# Mutating a minibinder against a DUF5063 protein

The target is a DUF5063 domain-containing protein from the Telluria group.

Target sequence: MTSIDDFAIAVRGFCDWAELAASATTAKSEMLLARRHLSTLYAMAANLPECECEWVDSTLTRNDWTVTFKRFGQLPVGYYGTICNPLEVPAAESALGDLADDLADIWRDLKKGLFLFDAGDRAAAASQWQESFTIHWGDHAANALAVVHFWIGQNRYTD

Starting binder sequence: MAAPYTDDDREFLAAYRRFYSSGGPENVSPKDLAILERIFDKFERGESTPRELRFARHYIDDYLR

Here is the predicted structure of the unmutated complex.
């Protein structure tokens, strides 16, 4: 079982990385960091305790999301191929994923919970993180991790 | 005769109507649109959970903010 305090540390690490300007790092370094953050967050979130609390409206704006989206626009992967329903076999049609969109959406969900955690509402933070993982950012994270991992393997000798 | 809507049901439906009237489908990612439409389809079949409806309502409210 993942402790809420340990998850908050991982969330803060990801959010700090997402909020930094990318200019001091290489494309490969950014992809390695993305893989590390995404894999850590995914594994920990899958073991968060269930906690039922009312969601609180976010203070985050669309402009806040857009800043994070643009920060990830410099990554070496933008659009990528995916499928909407991997349980449908054969897959009915391909879909278009967007790595910057994935990371910005994950950031928004996690940051909302981090505000609650820092305000002392650990139960609301855990509920926000666990519910949004199940319904939203977990899907983004799984898709993003797959494409990031593939890119790193294709580029292991290019840095 | 349809079962009475709960307060959560009414809030979800109100948010869903605002999302569509605001042009939301053209302004969110295809993945997020698919998630919201799946939740609505489940709601129409009586298969949605309060957790899903709450997520959809808050997602839409955050989008409109």
């Amino acid at each position: 079982m993942t402790s809420i305090d340990d998850f908050a540390i991982a969330v803060r690490g990801f959010c700090d990385w997402a909020e930094l300007a990318a200019s001091a790092t290489t494309a490969k370094s950014e992809m390695l960091l993305a893989r590390r953050h995404l894999s850590t967050l995914y594994a920990m979130a899958a073991n968060l305790p269930e906690c039922e609390c009312e969601w609180v409206d976010s203070t985050l704006t669309r402009n806040d999301w857009t800043v994070t989206f643009k920060r990830f626009g410099q990554l070496p992967v933008g659009y990528y191929g995916t499928i909407c329903n991997p349980l449908e076999v054969p897959a009915a049609e391909s879909a278009l994923g967007d790595l910057a969109d994935d990371l910005a959406d994950i950031w928004r969900d996690l940051k909302k919970g981090l505000f609650l955690f820092d305000a002392g509402d650990r139960a609301a933070a855990a509920s926000q993180w666990q519910e949004s993982f199940t319904i939203h950012w977990g899907d983004h994270a799984a898709n993003a991790l797959a494409v990031v991992h593939f890119w790193i393997g294709q580029n292991r000798y290019t840095d | 005769m349809a079962a009475p809507y709960t307060d959560d049901d009414r809030e979800f439906l109100a948010a869903y109507r605002r999302f569509y009237s605001s042009g939301g489908p053209e302004n969110v990612s295809p993945k997020d649109l698919a998630i919201l439409e799946r939740i609505f389809d489940k709601f129409e079949r009586g298969e949605s959970t309060p957790r899903e409806l709450r997520f959809a309502r808050h997602y839409i409210d955050d989008y409109l903010r």

All structures and binding effects here are computed, not measured.

## 1. F55R

The bottom line on F55R is poorer predicted binding than the starting design, our template for now. The binder's F55, in helix 3, rests against target W55, I135 and H136. With arginine there, the model cannot place the binder reliably. A charged side chain probably suits this largely nonpolar patch badly, and we keep phenylalanine.

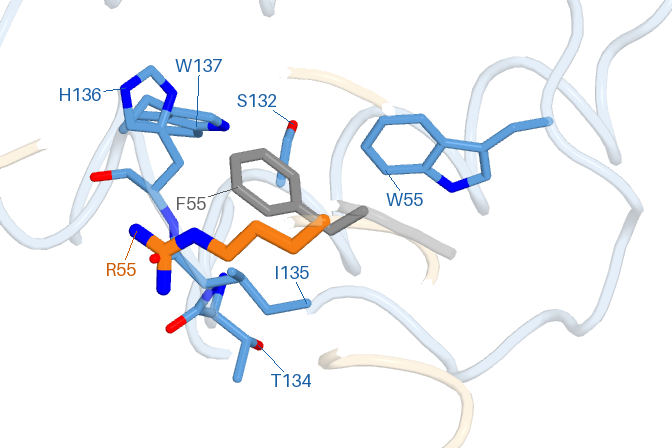
F55R overlaid on the template's pose, with the old side chain gray, the new one orange, and target residues including W55, I135 and H136 blue. Only one of the repeated predictions is pictured each time, with dashes for its possible hydrogen bonds; the discussion ignores those that don't recur across predictions.

## 2. R51Q/F55L

For R51Q/F55L, modelled binding is on par with the template's. In helix 3, Q51 trades arginine's contacts with target E50, Q130 and E131 for a hydrogen bond to target E52. L55 still touches target W55 and I135, but swaps H136 for E131. The binder shifts, gaining contacts through helix 2 and losing some farther along helix 3. Leucine seems an acceptable nonpolar substitute, at least in this pairing, but the template stays.

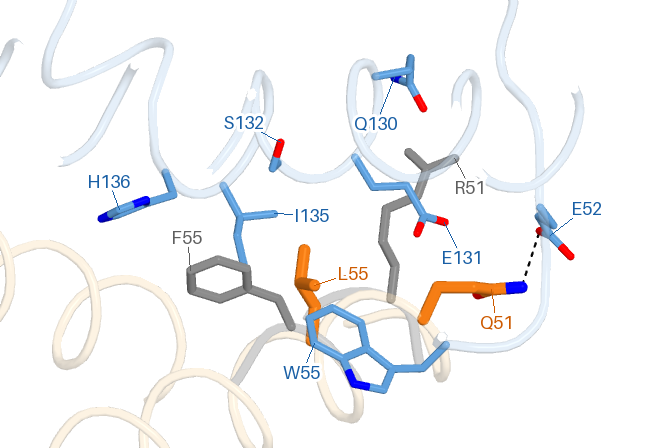
R51Q/F55L beside target E52, W55, E131 and I135.

## 3. S29T

The S29T mutant's hold on the target likely weakens. The binder's S29, in the loop before helix 2, only grazes target D101, D105 and H140, and the mutant has no dependable pose. Threonine's extra methyl group may crowd the loop, though such faint contacts explain little. Serine stays.

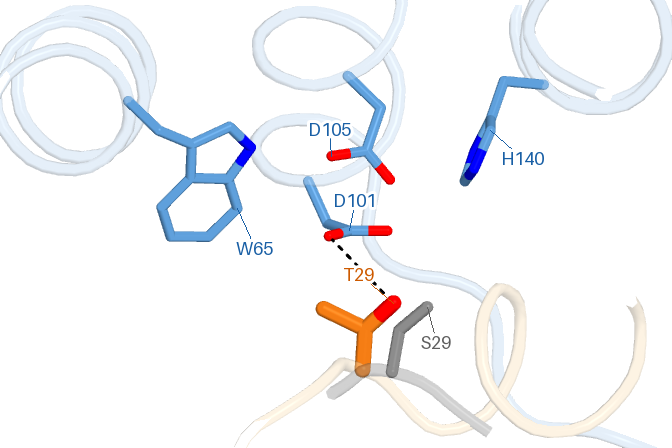
S29T near target D101, D105 and H140.

## 4. P30A/R51A

P30A/R51A comes out with improved predicted binding and becomes the template. Position 30, in helix 2, makes no lasting target contact either way. A51 gives up arginine's salt bridge to target E50 and hydrogen bond to Q130, but still sits against E131. The binder's E52 now meets target I135, while its K31 loses a salt bridge to target D139 and its F55 leaves target W55.

A small residue at 51 may let helix 3 settle better, or removing proline may steady helix 2. This pair cannot separate the two ideas.

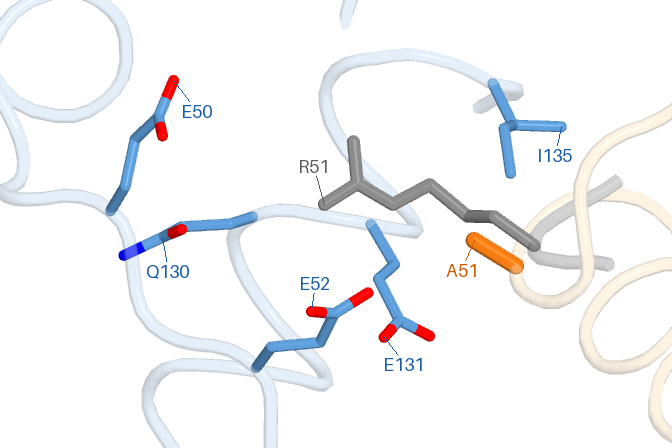
R51A with target E50, Q130, E131 and I135.

## 5. K31L

K31L is predicted to bind more strongly than the template, and it is carried forward. Like lysine, leucine at this helix 2 position lies against target D139 and H140. The lysine had already lost its salt bridge, so a nonpolar side chain plausibly does the remaining packing job better. The binder's R38 now pairs with target D139, although D32 loses packing on target H136 and R65 loses a salt bridge to target D57.

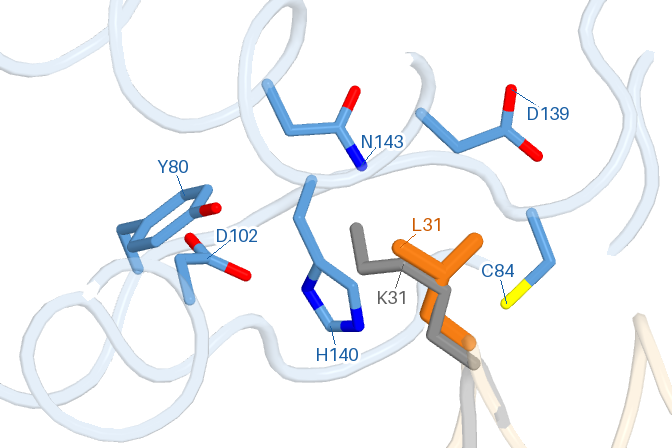
K31L next to target D139 and H140.

## 6. F55E/D62H

With F55E/D62H, engagement with the target likely drops sharply. E55 keeps phenylalanine's contact with target I135 but loses H136. Farther along helix 3, H62 hydrogen-bonds to target W55, replacing an aspartate that formed a salt bridge with target K112 despite lying near the like-charged D57. The binder adopts a different pose. Either mutation could be responsible, though the result fits F55R in suggesting that position 55 dislikes charge. Neither is kept.

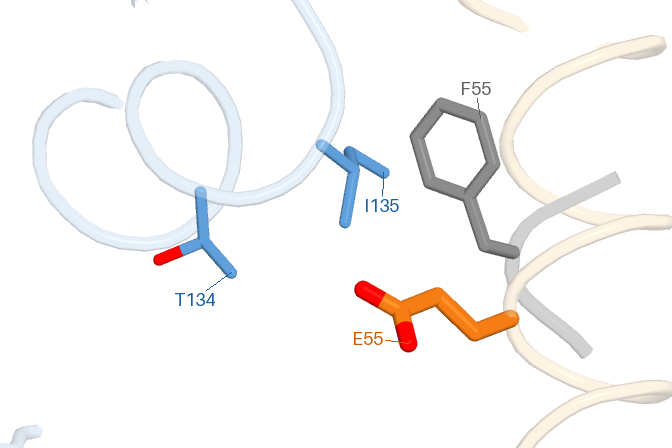
F55E near target T134 and I135, with the old binder overlaid on the new pose.

## 7. A51R/Y63L

The verdict on A51R/Y63L is much poorer predicted binding, so the template stands. The restored arginine forms a salt bridge with target E131 and a hydrogen bond to S127. Late in helix 3, L63 only brushes target R62, which tyrosine packed against. The pose shifts, breaking contacts from binder L31, I35 and E52 to target D139, H136 and I135, respectively. Arginine's new bonds may come at the cost of the wider fit, although this pair does not isolate its effect.

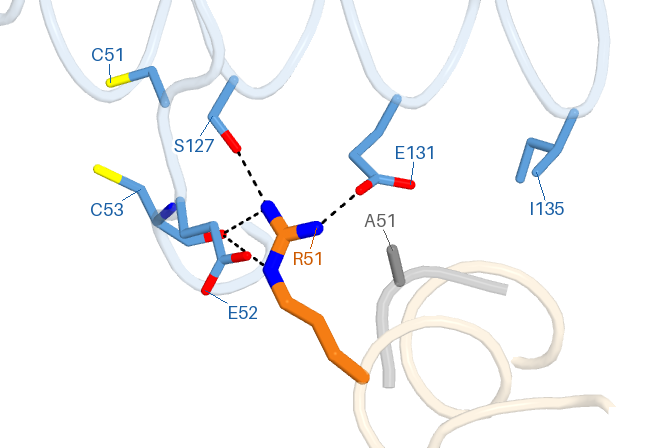
A51R among target E52, S127 and E131.

## 8. E11R/Y59F

For E11R/Y59F, computed binding is stronger, giving us a new template. Position 11, in helix 1, has no persistent target contact before or after. F59, in helix 3, lies against target H136 just as tyrosine did, so the hydroxyl looks dispensable. The binder also gains salt bridges from D62 to target R108 and from R65 to target D57. A less polar ring may seat better, or R11 may help through overall charge, but neither mutation can take sole credit.

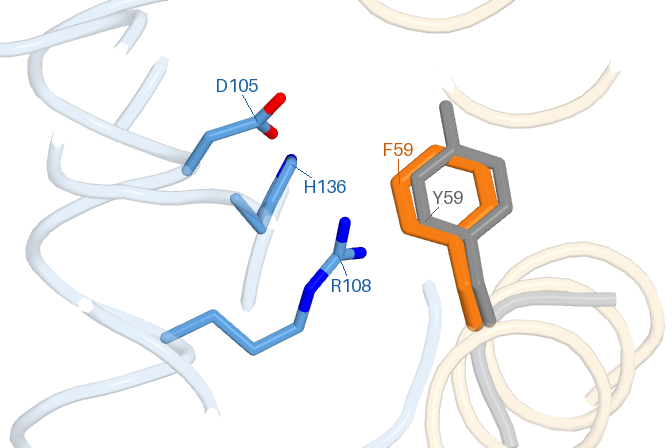
Y59F beside target D105, R108 and H136.

## 9. E52K

The E52K mutant's grip likely weakens a great deal, and it is dropped. In helix 3, the binder's E52 packs against target I135, whereas lysine touches C53 and E131. The binder shifts, losing the R54 salt bridge to target E131 and the L31 contact with target D139. A positive charge might seem welcome near the target's glutamates, but it may draw the helix out of position.

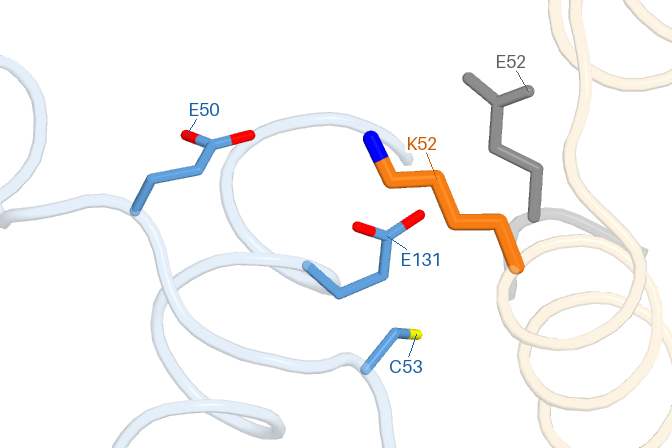
E52K near target E50, C53 and E131, with the old binder overlaid on the new pose.

## 10. L31D/R54L

L31D/R54L ends up with far poorer predicted binding and no trustworthy pose, so it is set aside. D31 puts a negative charge where leucine packed against target D139 and H140, inviting repulsion from D139. In helix 3, L54 cannot make arginine's salt bridge to target E131. Both are plausible costs, and their shares are unknown.

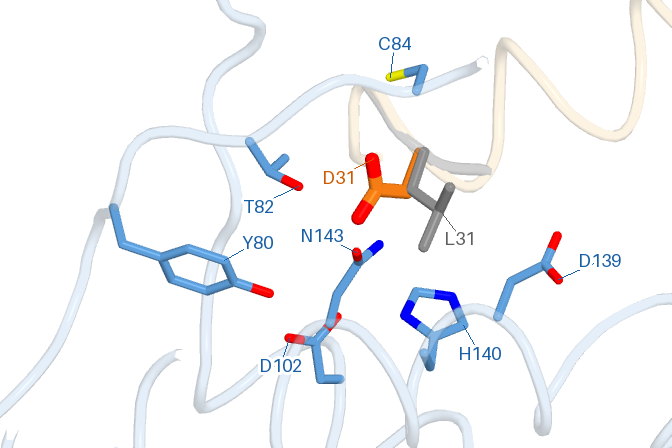
L31D overlaid on the template's pose, near target D139, H140 and N143.

## 11. S21A/Y63L

S21A/Y63L is expected to bind about as well as the template, which stays. Position 21, in helix 1, has no regular target contact, and L63 hardly reaches target R62. The binder's salt bridges from D62 to target R108 and from R65 to target D57 disappear at little apparent cost.

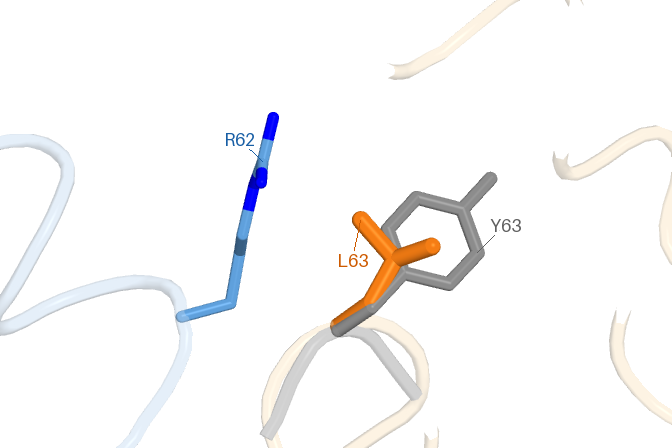
Y63L beside target R62, in the S21A/Y63L mutant.

## 12. S48A/Y63L

With S48A/Y63L, engagement likely holds steady, and the template is unchanged. Position 48, in the loop before helix 3, makes no stable target contact. L63 replaces tyrosine's packing on target R62 with a backbone hydrogen bond. The same two salt bridges vanish, along with the binder's H58 hydrogen bond to target D57.

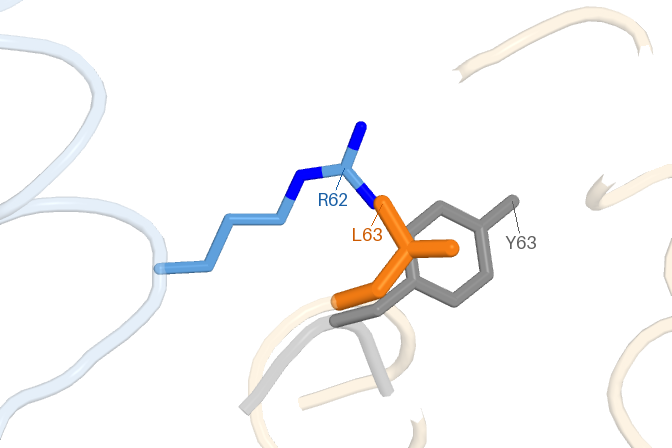
Y63L beside target R62, in the S48A/Y63L mutant.

## 13. Y63L

Y63L alone leaves predicted binding essentially unaffected and is not adopted. Leucine again skims target R62, and the binder's H58 loses its hydrogen bond to target D57. The tyrosine ring appears optional. That points to A51R as the likelier problem in mutant 7, although the template then was different.

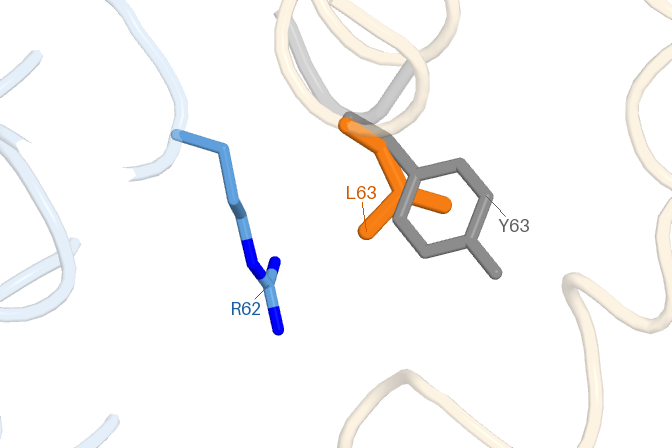
The single Y63L mutation next to target R62.

## 14. S48A

For S48A, modelled binding matches the template's. Neither serine nor alanine in this loop holds a target contact, which fits the flat result. We keep serine.

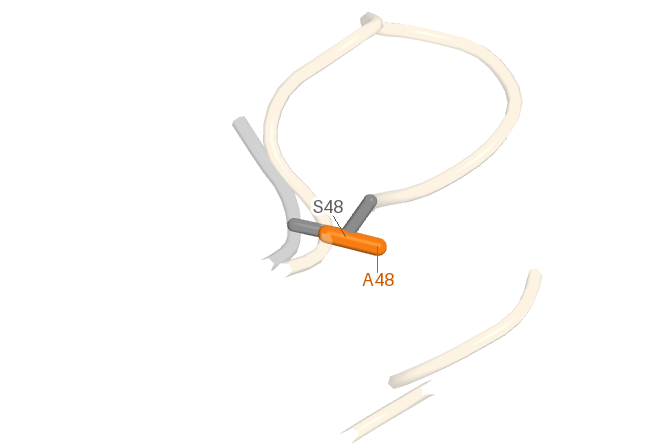
S48A, with no target residue close enough to draw.

## 15. P4N/Y63L

The P4N/Y63L mutant's hold likely stays about the same, so the template remains. Position 4, in the binder's N-terminal loop, has no steady partner on the target. L63 makes only glancing contact with target R62, and the binder's D62 loses its apparently expendable salt bridge to target R108.

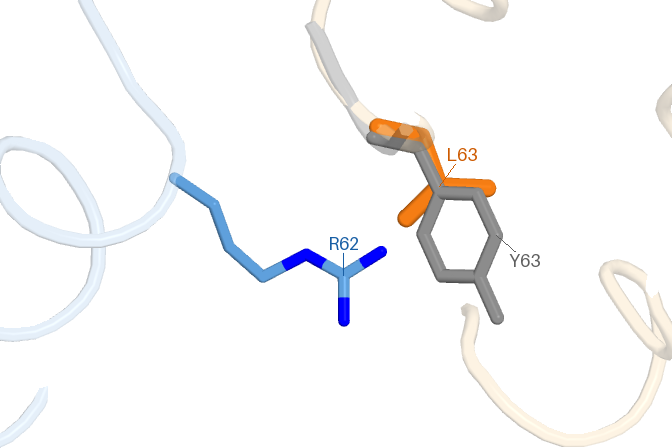
Y63L beside target R62, in the P4N/Y63L mutant.

## 16. S22A/D41A

The upshot of S22A/D41A is no clear change in predicted binding, and neither mutation is kept. Alanine generally suits helices, but these positions, in helices 1 and 2 respectively, make no sustained target contact before or after.

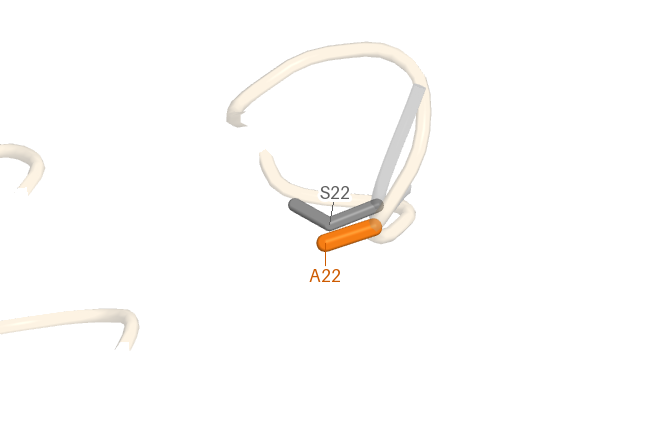
S22A, with no target residue near enough to show.

## 17. D9E

D9E is computed to bind on par with the template, which stays. The mutation lengthens an acidic side chain in helix 1 that has no consistent target contact. The binder's R65 loses its salt bridge to target D57, again with little apparent effect.

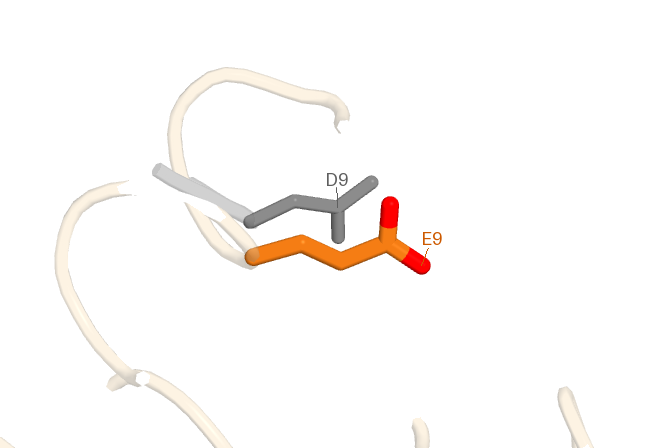
D9E, with no target residue in drawing range.

## What this target wants

The best design is mutant 8, which carries E11R/P30A/K31L/R51A/Y59F. It has a confidently modelled interface and is predicted to bind far better than the starting design.

Final binder sequence: MAAPYTDDDRRFLAAYRRFYSSGGPENVSALDLAILERIFDKFERGESTPAELRFARHFIDDYLR

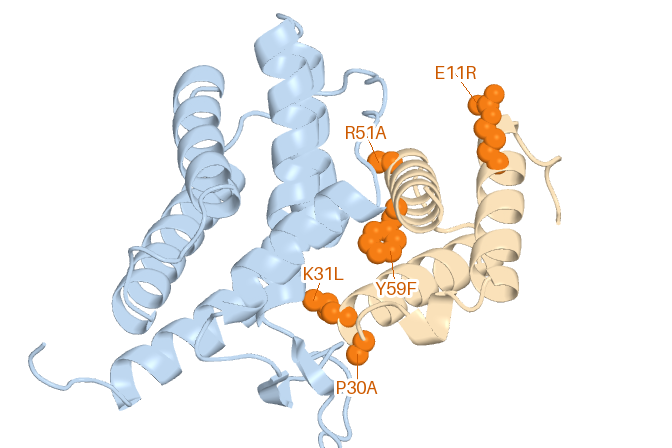
The final complex, with the target pale blue, the binder pale orange and side chains that differ from the start as orange spheres.

The predictions favor nonpolar packing from helices 2 and 3 against target I135, H136, D139 and H140. On the binder, that means leucine at 31, isoleucine at 35, and phenylalanine at 55 and 59, with a small alanine at 51 against target E131. Only the gain from L31 is isolated by a single mutation.

Polar contacts surround this core. Binder S29 hydrogen-bonds to target D101, and D32 to H136 and H140. Binder R38, R54 and D62 form salt bridges with target D139, E131 and K112, respectively, though none was mutated alone. Position 63, the bridges to target D57 and R108, and the noncontacting sites in mutants 11 to 17 look forgiving.

The predictions disfavor charge at binder position 55, lysine in place of E52, and threonine at 29. On the weaker evidence of paired mutations, they also argue against arginine at 51, an acid at 31, and losing R54 or D62.